# An antibody Fv against a stress-response A/B barrel protein

The target is a bacterial stress-response A/B barrel domain-containing protein: MIRDRHRHHHRRRLHRPVTENNIMIRHIVLFRVIEGTPTERVQEAIDRLEALVDVIPGLHSLKAGIDIGIEGNFNFGLVAELEDRAALEVFSQDPSHMEVAMFILEFRKTTDIAILDLEM

The starting antibody Fv is: VH: EVQLVQSGAEVKKPGSSVKVSCKASGGSFSRNPISWVRQAPGQGLEWMGVIFPLFDKTNYAQKFQGRVTITADESTSTAYMELSSLRSEDTAVYYCARAIFPWPYGTFILYWGQGTLVTVSS VL: NFMLTQPHSVSESPGKTVTISCTRSSGKIDDEYVQWYQQRPGSAPTTVIYDNNKRFSGVPDRFSGSIDSSSNSASLTISGLKTEDEADYYCQSTDSSPLAFVFGGGTKLTVL

Structure prediction before any mutation:
Amino acid sequence: MIRDRHRHHHRRRLHRPVTENNIMIRHIVLFRVIEGTPTERVQEAIDRLEALVDVIPGLHSLKAGIDIGIEGNFNFGLVAELEDRAALEVFSQDPSHMEVAMFILEFRKTTDIAILDLEM
Amino acid sequence: EVQLVQSGAEVKKPGSSVKVSCKASGGSFSRNPISWVRQAPGQGLEWMGVIFPLFDKTNYAQKFQGRVTITADESTSTAYMELSSLRSEDTAVYYCARAIFPWPYGTFILYWGQGTLVTVSS
Amino acid sequence: NFMLTQPHSVSESPGKTVTISCTRSSGKIDDEYVQWYQQRPGSAPTTVIYDNNKRFSGVPDRFSGSIDSSSNSASLTISGLKTEDEADYYCQSTDSSPLAFVFGGGTKLTVL
């Protein structure tokens, strides 16, 4: 269960140092696909993932792509840039994101996912 | 707390249809898919299908394709399973089931309804 | 489409340990999470293990789940058997072509 991380205070209106304004979250997700998954399904997922930038508040960028095919690698993945930790939580619960996630679930290996969230 | 409450037992004649309801509480109704699973007397569990209410999308087990219809009504937080052209072998307890954590887990069956006995007899 | 094969029945004495296997017929057991359900006579199933090895809320730690990639199987292990553990046990996993959920045939556990 994802917890609400409401940490915003009116004191933050005091124009905190530039370093606080640079604390974005880089969200990295790597997937493997079930053998025989058509490439066009993966490309559809990529296109839908990248379109989320237009609809999810605090999602600054999302780039997704298919691995170049090196044995042992994951098969496709994404890198997203989110405004802050609160934006990551909004992203994780967003209905549009969930729709794409459910589509991906139909063809990905569910036990073989890697997720990394970095402060920038 | 997650609860799934199903409609009461039914007695049906061969050739008719039955529609079982499953009212869900706890978590988001639309974000959590609901599966239907049946169990004939003395037999194992048999998955029938799933609905993803957020997307109005269904997947059915091949055995039931063409006879089963699964629907959802978000305004009442209720899913329905309708099975048509009933036969005596459709006598079973019908369960609804769901999880509260659909992404990224991949586990869709964690919480179970109490079951609905459907008896098909001439 | 794949099948999950379980033994029809297992029995063991109170205080002992039993392992119930769940073997996947095609594709890899590692691709999808495995769940385990307990069903006592006359009752709805309840979840005991999810995501291969995580215990559901309220399930005693004497219940554990595991995956064996080499035999393409999952296992439910119950240690310190109690008479209340007598039930039917089902494994379940996911088929992704198309998306469907598959149950094993079930195992009747008798505690003698």

The site has a helical face, running from about Gln93 to Glu106, followed by a loop from Arg108 to Thr111 and a strand carrying Ile113. The heavy chain covers the helical face, including its hydrophobic Pro95, Met98, Met102 and Leu105, while CDR-L1 meets the loop.

Antibody residues carry the prefix H: or L:, and unprefixed residues belong to the target. Numbering is sequential along each chain. All structures and binding effects here are computed predictions, and none is an experimental finding. Each variant is built on the incumbent, the best design so far, and compared with it.

## CDR-H3 and CDR-H2

The first change is H:P104R in CDR-H3, where the proline lies against Ile113 and hydrogen-bonds through its backbone to Arg108. Owing to this change, the complex is predicted to strengthen greatly, and the variant becomes the incumbent. The arginine keeps the backbone bond and rests on Ile115 instead. Its longer reach along the strand, or a backbone freed from the proline ring, may account for the gain.

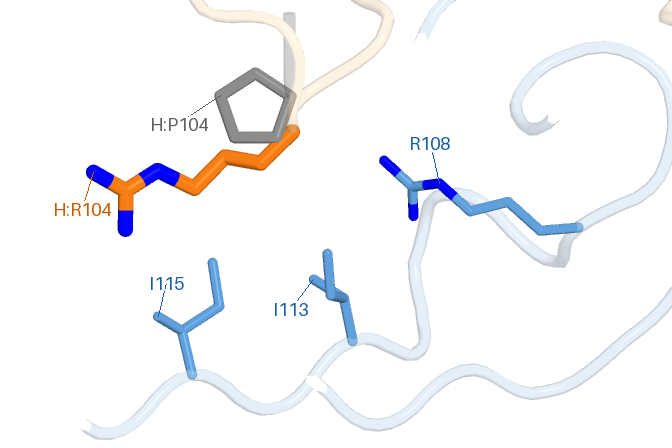
H:P104R beside Arg108, Ile113 and Ile115, with the old side chain gray, the new one orange and target residues blue. Throughout, dashed lines are the polar contacts of just the one model drawn; the text follows the consensus of the predictions, so the two can differ.

H:L54D puts a carboxylate in CDR-H2, where the leucine touches Pro95 and Met98. This variant's predicted affinity sinks far below the incumbent's. The aspartate still meets Pro95 but loses Met98, and it probably pays to shed water against a surface that offers its charge no partner.

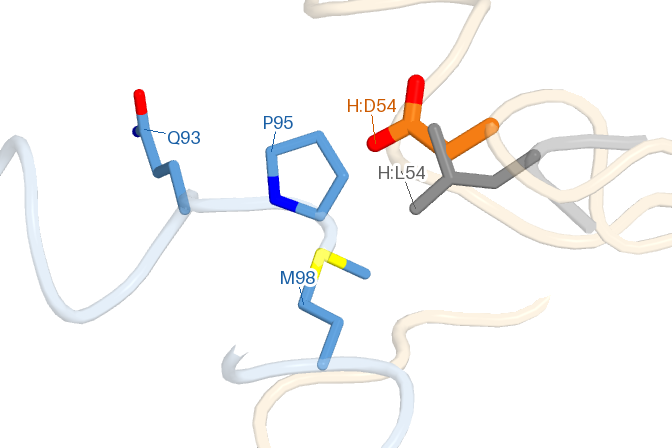
H:L54D with Gln93, Pro95 and Met98.

Next door, H:F55K replaces a ring that lies across Met98, Glu99 and Met102. The modelled effect is a much looser hold on the target. The variant cannot be placed reliably, so its contacts are unknown, but a flexible, charged lysine is plausibly a poor substitute for a flat ring over methionines.

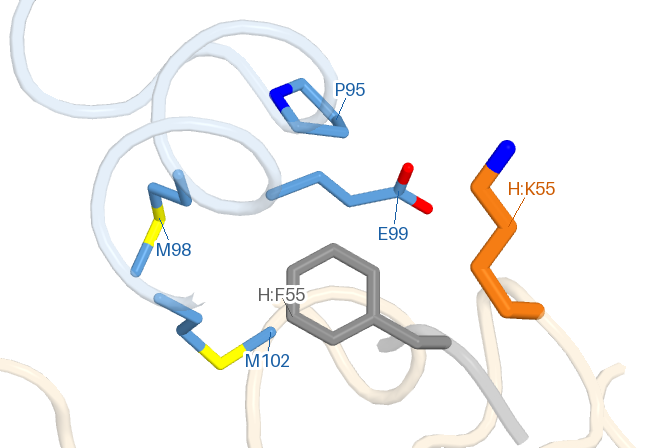
H:F55K with Pro95, Met98, Glu99 and Met102.

Back in CDR-H3, H:W103H shrinks a tryptophan that only grazes Leu105 and Arg108 in the incumbent. With this modification, computed affinity falls. The histidine finds no lasting contact and the binder shifts: H:Arg104 now pairs with Asp117, while H:Tyr105 touches Val29 and hydrogen-bonds to His97. The bulky indole may help set the loop's position, a role these new contacts apparently do not make up for.

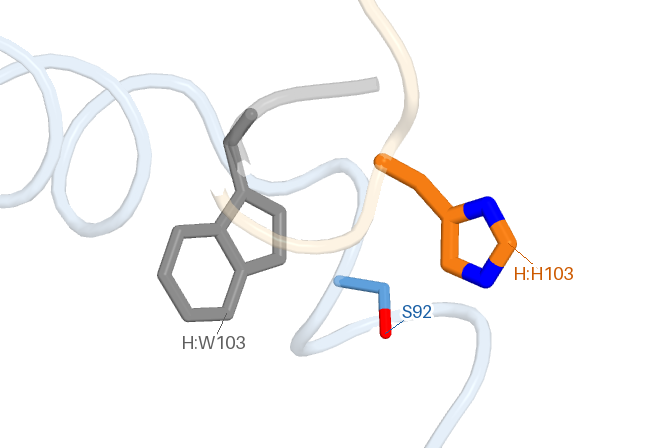
H:W103H near Ser92, with the old binder laid onto the new pose.

H:F55H puts a smaller, polar ring in place of the phenylalanine on Met98, Glu99 and Met102. Relative to the incumbent, it makes the predicted interaction far weaker. Again no trustworthy pose emerges. Aromatic character alone seems insufficient, and the size and hydrophobicity of the phenyl ring probably matter.

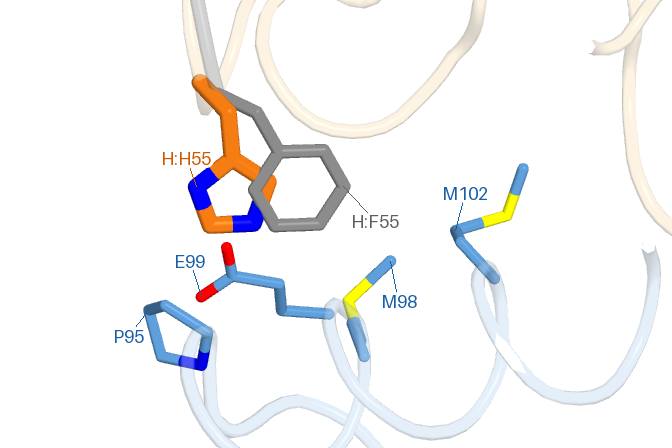
H:F55H laid onto the earlier design's pose, with Pro95, Met98, Glu99 and Met102.

## Along the helical face

In CDR-L3, L:S96R replaces a serine that sits against Glu106 and hydrogen-bonds to its backbone. Owing to this change, the modelled complex weakens. The arginine bonds to the backbone of Leu105 instead and forms no salt bridge with Glu106. A small side chain probably fits this end of the helix more easily.

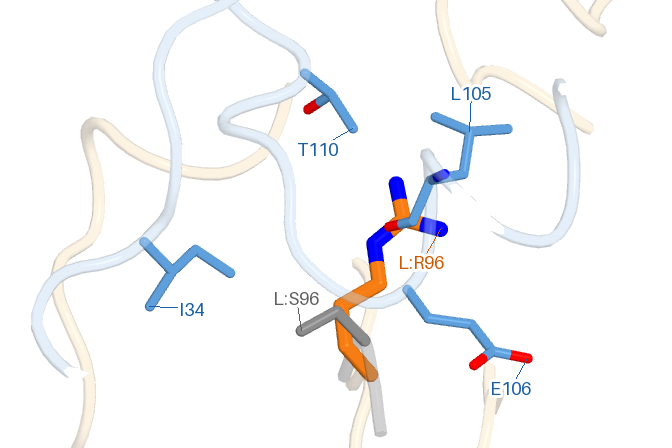
L:S96R with Ile34, Leu105, Glu106 and Thr110.

At the other end, H:R31Y changes a CDR-H1 arginine that bonds to the Gln93 backbone and leans on Gln93 and Met98. The variant's affinity is expected to drop below the incumbent's. Tyrosine retains the hydrogen bond and Met98 but gives up the packing against Gln93. The contacts differ little, so a preference for a flexible or positive side chain is only a tentative explanation.

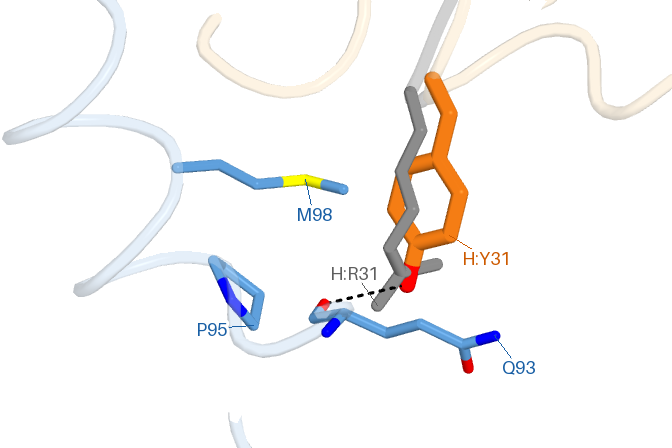
H:R31Y with Gln93, Pro95 and Met98.

The change H:F55E brings an acid to the phenylalanine's place over Met98, Glu99 and Met102. The predicted hold on the target is far looser, and the model settles on no dependable arrangement. Repulsion from Glu99 could contribute, but since lysine and histidine also fare badly, lost hydrophobic cover is the likelier common cause.

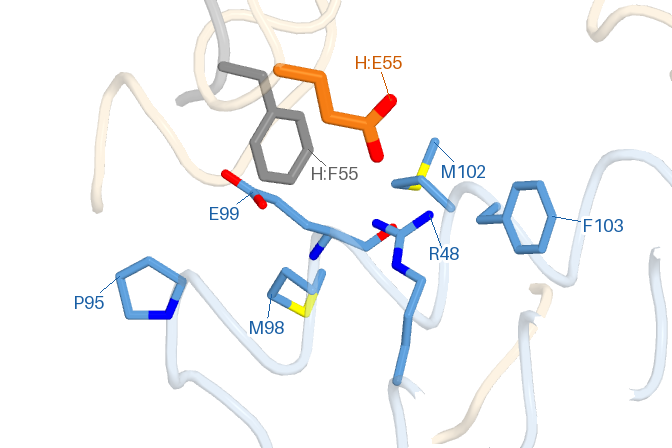
H:F55E with Arg48, Pro95, Met98, Glu99, Met102 and Phe103.

## CDR-L1 and the target loop

L:D31E lengthens an aspartate that touches Ile34 and Lys109, forms a salt bridge with the lysine, and hydrogen-bonds through its backbone to Thr110. The binder gains just a methylene, and its computed affinity falls sharply. Glutamate still touches Lys109 and keeps the backbone-to-backbone bond with Thr110, but the salt bridge, the Ile34 contact and the other bonding to Thr110 disappear. The charge is unchanged, which suggests that the longer side chain fits poorly.

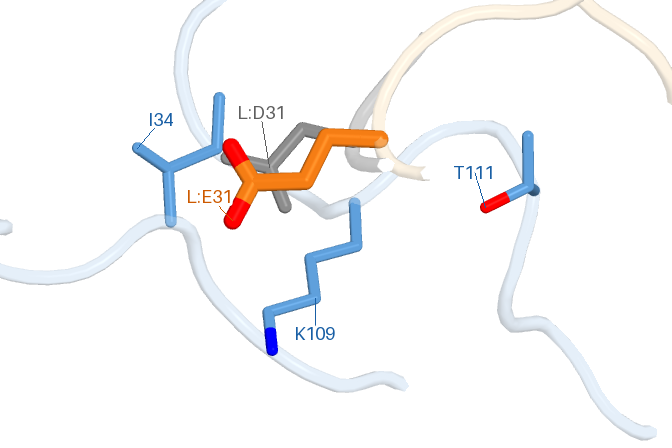
L:D31E with Ile34, Lys109 and Thr111.

L:Y33W enlarges a ring resting on Thr110 and Thr111. Relative to the incumbent, the predicted interaction is neither clearly stronger nor weaker, and tyrosine stays. Tryptophan covers the same threonines, so either ring seems to supply the surface needed.

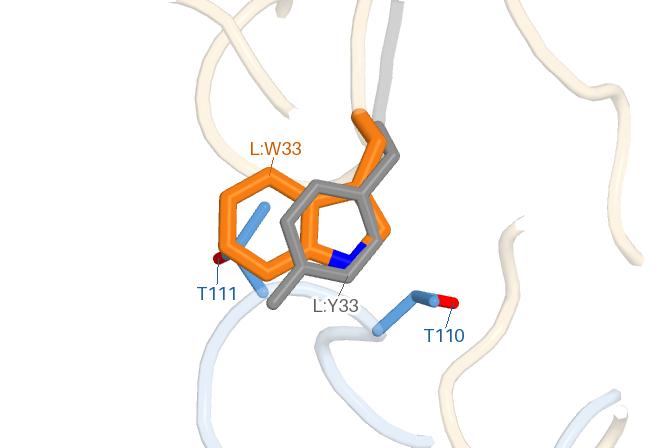
L:Y33W with Thr110 and Thr111.

## CDR-H3 around Leu105

H:F108R exchanges a phenylalanine touching Leu105 for a charged residue. Owing to this change, the complex strengthens in the model, and the variant becomes the incumbent, still carrying H:P104R. The new arginine has no persistent contact with the target. Elsewhere, H:Phe52 gains Met98, and H:Trp103 reaches Ile115 and bonds through its backbone to the target's Arg108. Meanwhile H:Arg31 stops packing against Gln93, and L:Asp31 loses both its packing and its salt bridge with Lys109. The benefit looks indirect, perhaps arising from a reseating of CDR-H3.

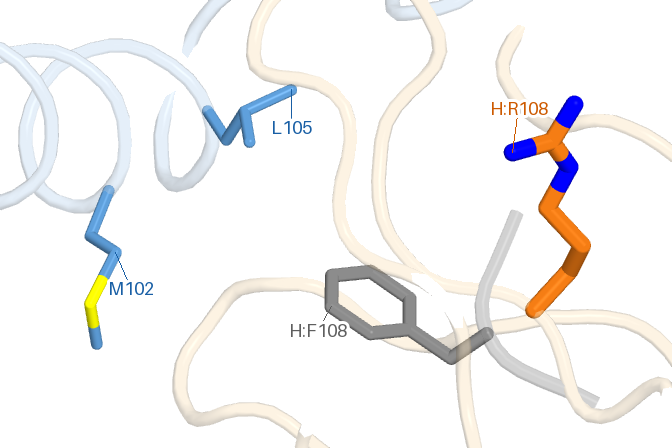
H:F108R with Met102 and Leu105.

H:P102D replaces a proline that makes no stable contact with the target. This variant's predicted affinity rises above the incumbent's, and the change is carried forward. The aspartate only brushes Leu105, but L:Asp30 and L:Asp31 now both form salt bridges with Lys109, and L:Asp31 picks up Ile34. Removing the proline may let the Fv settle more favorably, although the local contacts do not explain the gain.

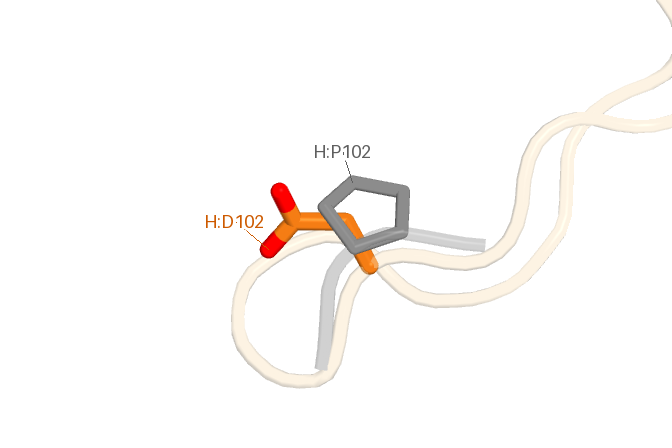
H:P102D, with no target residue close enough to be drawn.

## The light-chain edge

L:S97K alters a CDR-L3 serine that hydrogen-bonds to the Glu106 backbone. The computed hold is about as tight as before, and the serine is retained. Lysine loses the bond and merely skims Glu106, suggesting that this bond contributes little on balance.

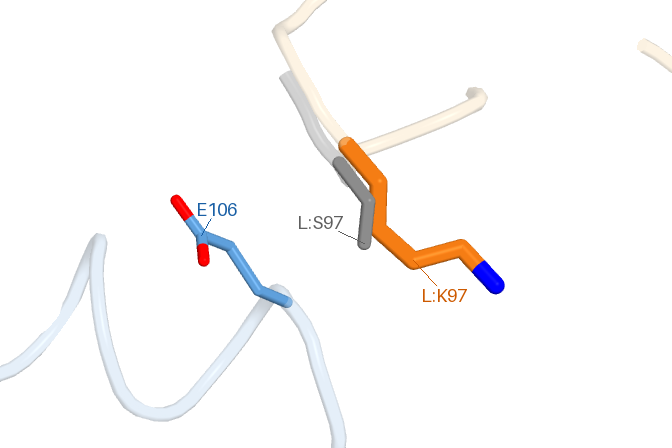
L:S97K with Glu106.

L:D31V removes the charge from the aspartate, which in this incumbent touches Ile34, pairs with Lys109 and bonds backbone to backbone with Thr110. With this modification, predicted affinity holds roughly steady, and the incumbent stands. Valine keeps only the backbone bond. The salt bridge thus appears dispensable, perhaps because L:Asp30 also engages Lys109 in the incumbent. Compactness may matter more than charge here, though glutamate was tried in an earlier background.

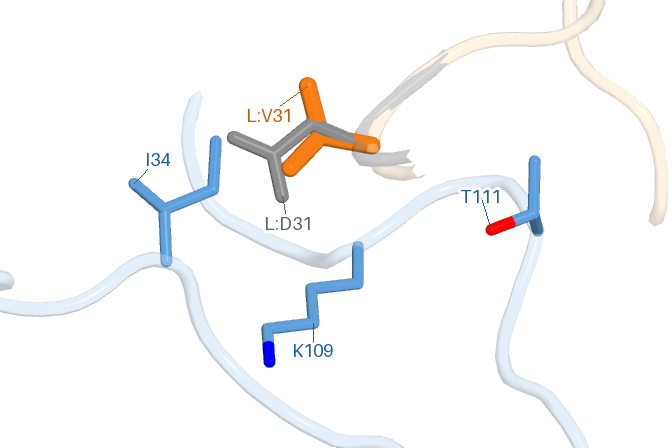
L:D31V with Ile34, Lys109 and Thr111.

## The heavy chain at either end of the helical face

H:G106F adds a large ring to CDR-H3, where the glycine lightly touches Leu105 and Thr110. Relative to the incumbent, the modelled interaction becomes much weaker. The phenylalanine does lie against Leu105, but L:Ser96 trades its packing there for a hydrogen bond to the Leu105 backbone, and L:Asp30 and L:Asp31 lose their salt bridges to Lys109. The ring probably crowds the light chain out of position, or the loop may need glycine's flexibility.

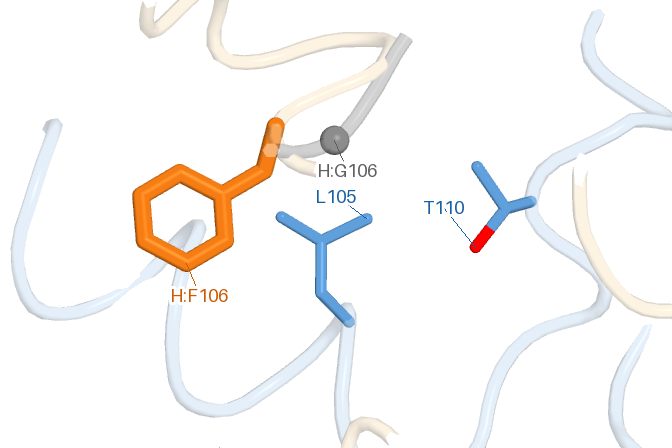
H:G106F with Leu105 and Thr110.

H:R31K keeps the positive charge where arginine bonds to the Gln93 backbone and touches Met98. The complex is predicted to stay about as strong as before, so arginine remains. Lysine reproduces both contacts. Tyrosine also makes them yet fares worse, which suggests a preference for a flexible cation.

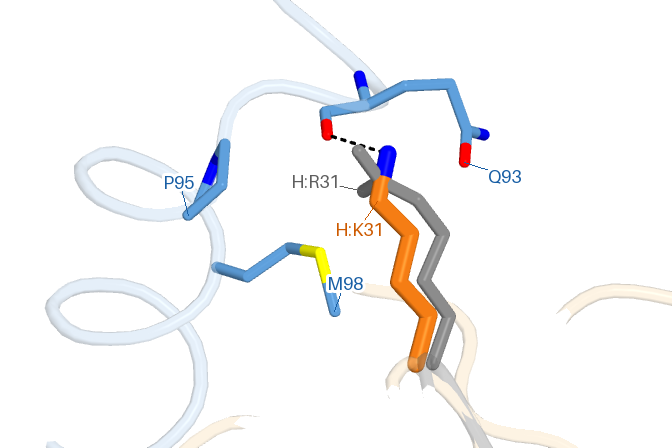
H:R31K with Gln93, Pro95 and Met98.

## The whole interface

The best design combines H:P104R, H:F108R and H:P102D, all in CDR-H3. It is predicted to bind far better than the start, and its interface is modelled with confidence.

Its sequence is: VH: EVQLVQSGAEVKKPGSSVKVSCKASGGSFSRNPISWVRQAPGQGLEWMGVIFPLFDKTNYAQKFQGRVTITADESTSTAYMELSSLRSEDTAVYYCARAIFDWRYGTRILYWGQGTLVTVSS VL: NFMLTQPHSVSESPGKTVTISCTRSSGKIDDEYVQWYQQRPGSAPTTVIYDNNKRFSGVPDRFSGSIDSSSNSASLTISGLKTEDEADYYCQSTDSSPLAFVFGGGTKLTVL

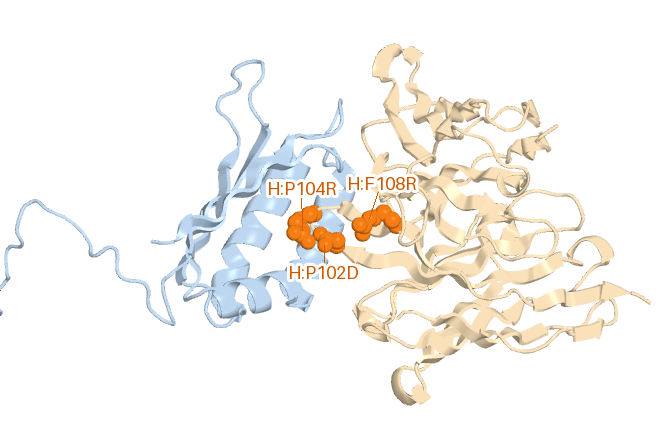
The final complex, with the target pale blue, the binder pale orange and the side chains that differ from the start as orange spheres.

The predictions favor hydrophobic cover over Pro95, Met98 and Met102. H:Leu54 and H:Phe55 provide it alongside H:Phe52 and H:Phe101, and every polar or charged replacement tried at the first two is very costly. In CDR-H3 they favor the large ring of H:Trp103, which ends up against His27, Val29, His97, Ile113 and Ile115, and an arginine at H:104 reaching Ile115. Both residues bond through their backbones to the target's Arg108. H:Asp102 and H:Arg108 seem to help indirectly.

Around that core, the models prefer arginine or lysine at H:31, accept tyrosine or tryptophan at L:33, and favor a compact residue at L:31 whose backbone pairs with Thr110. Besides polarity over the methionines, the thing to avoid is extra length or bulk at L:31, L:96 and H:106, where predicted binding suffers even when the larger side chain finds a contact of its own.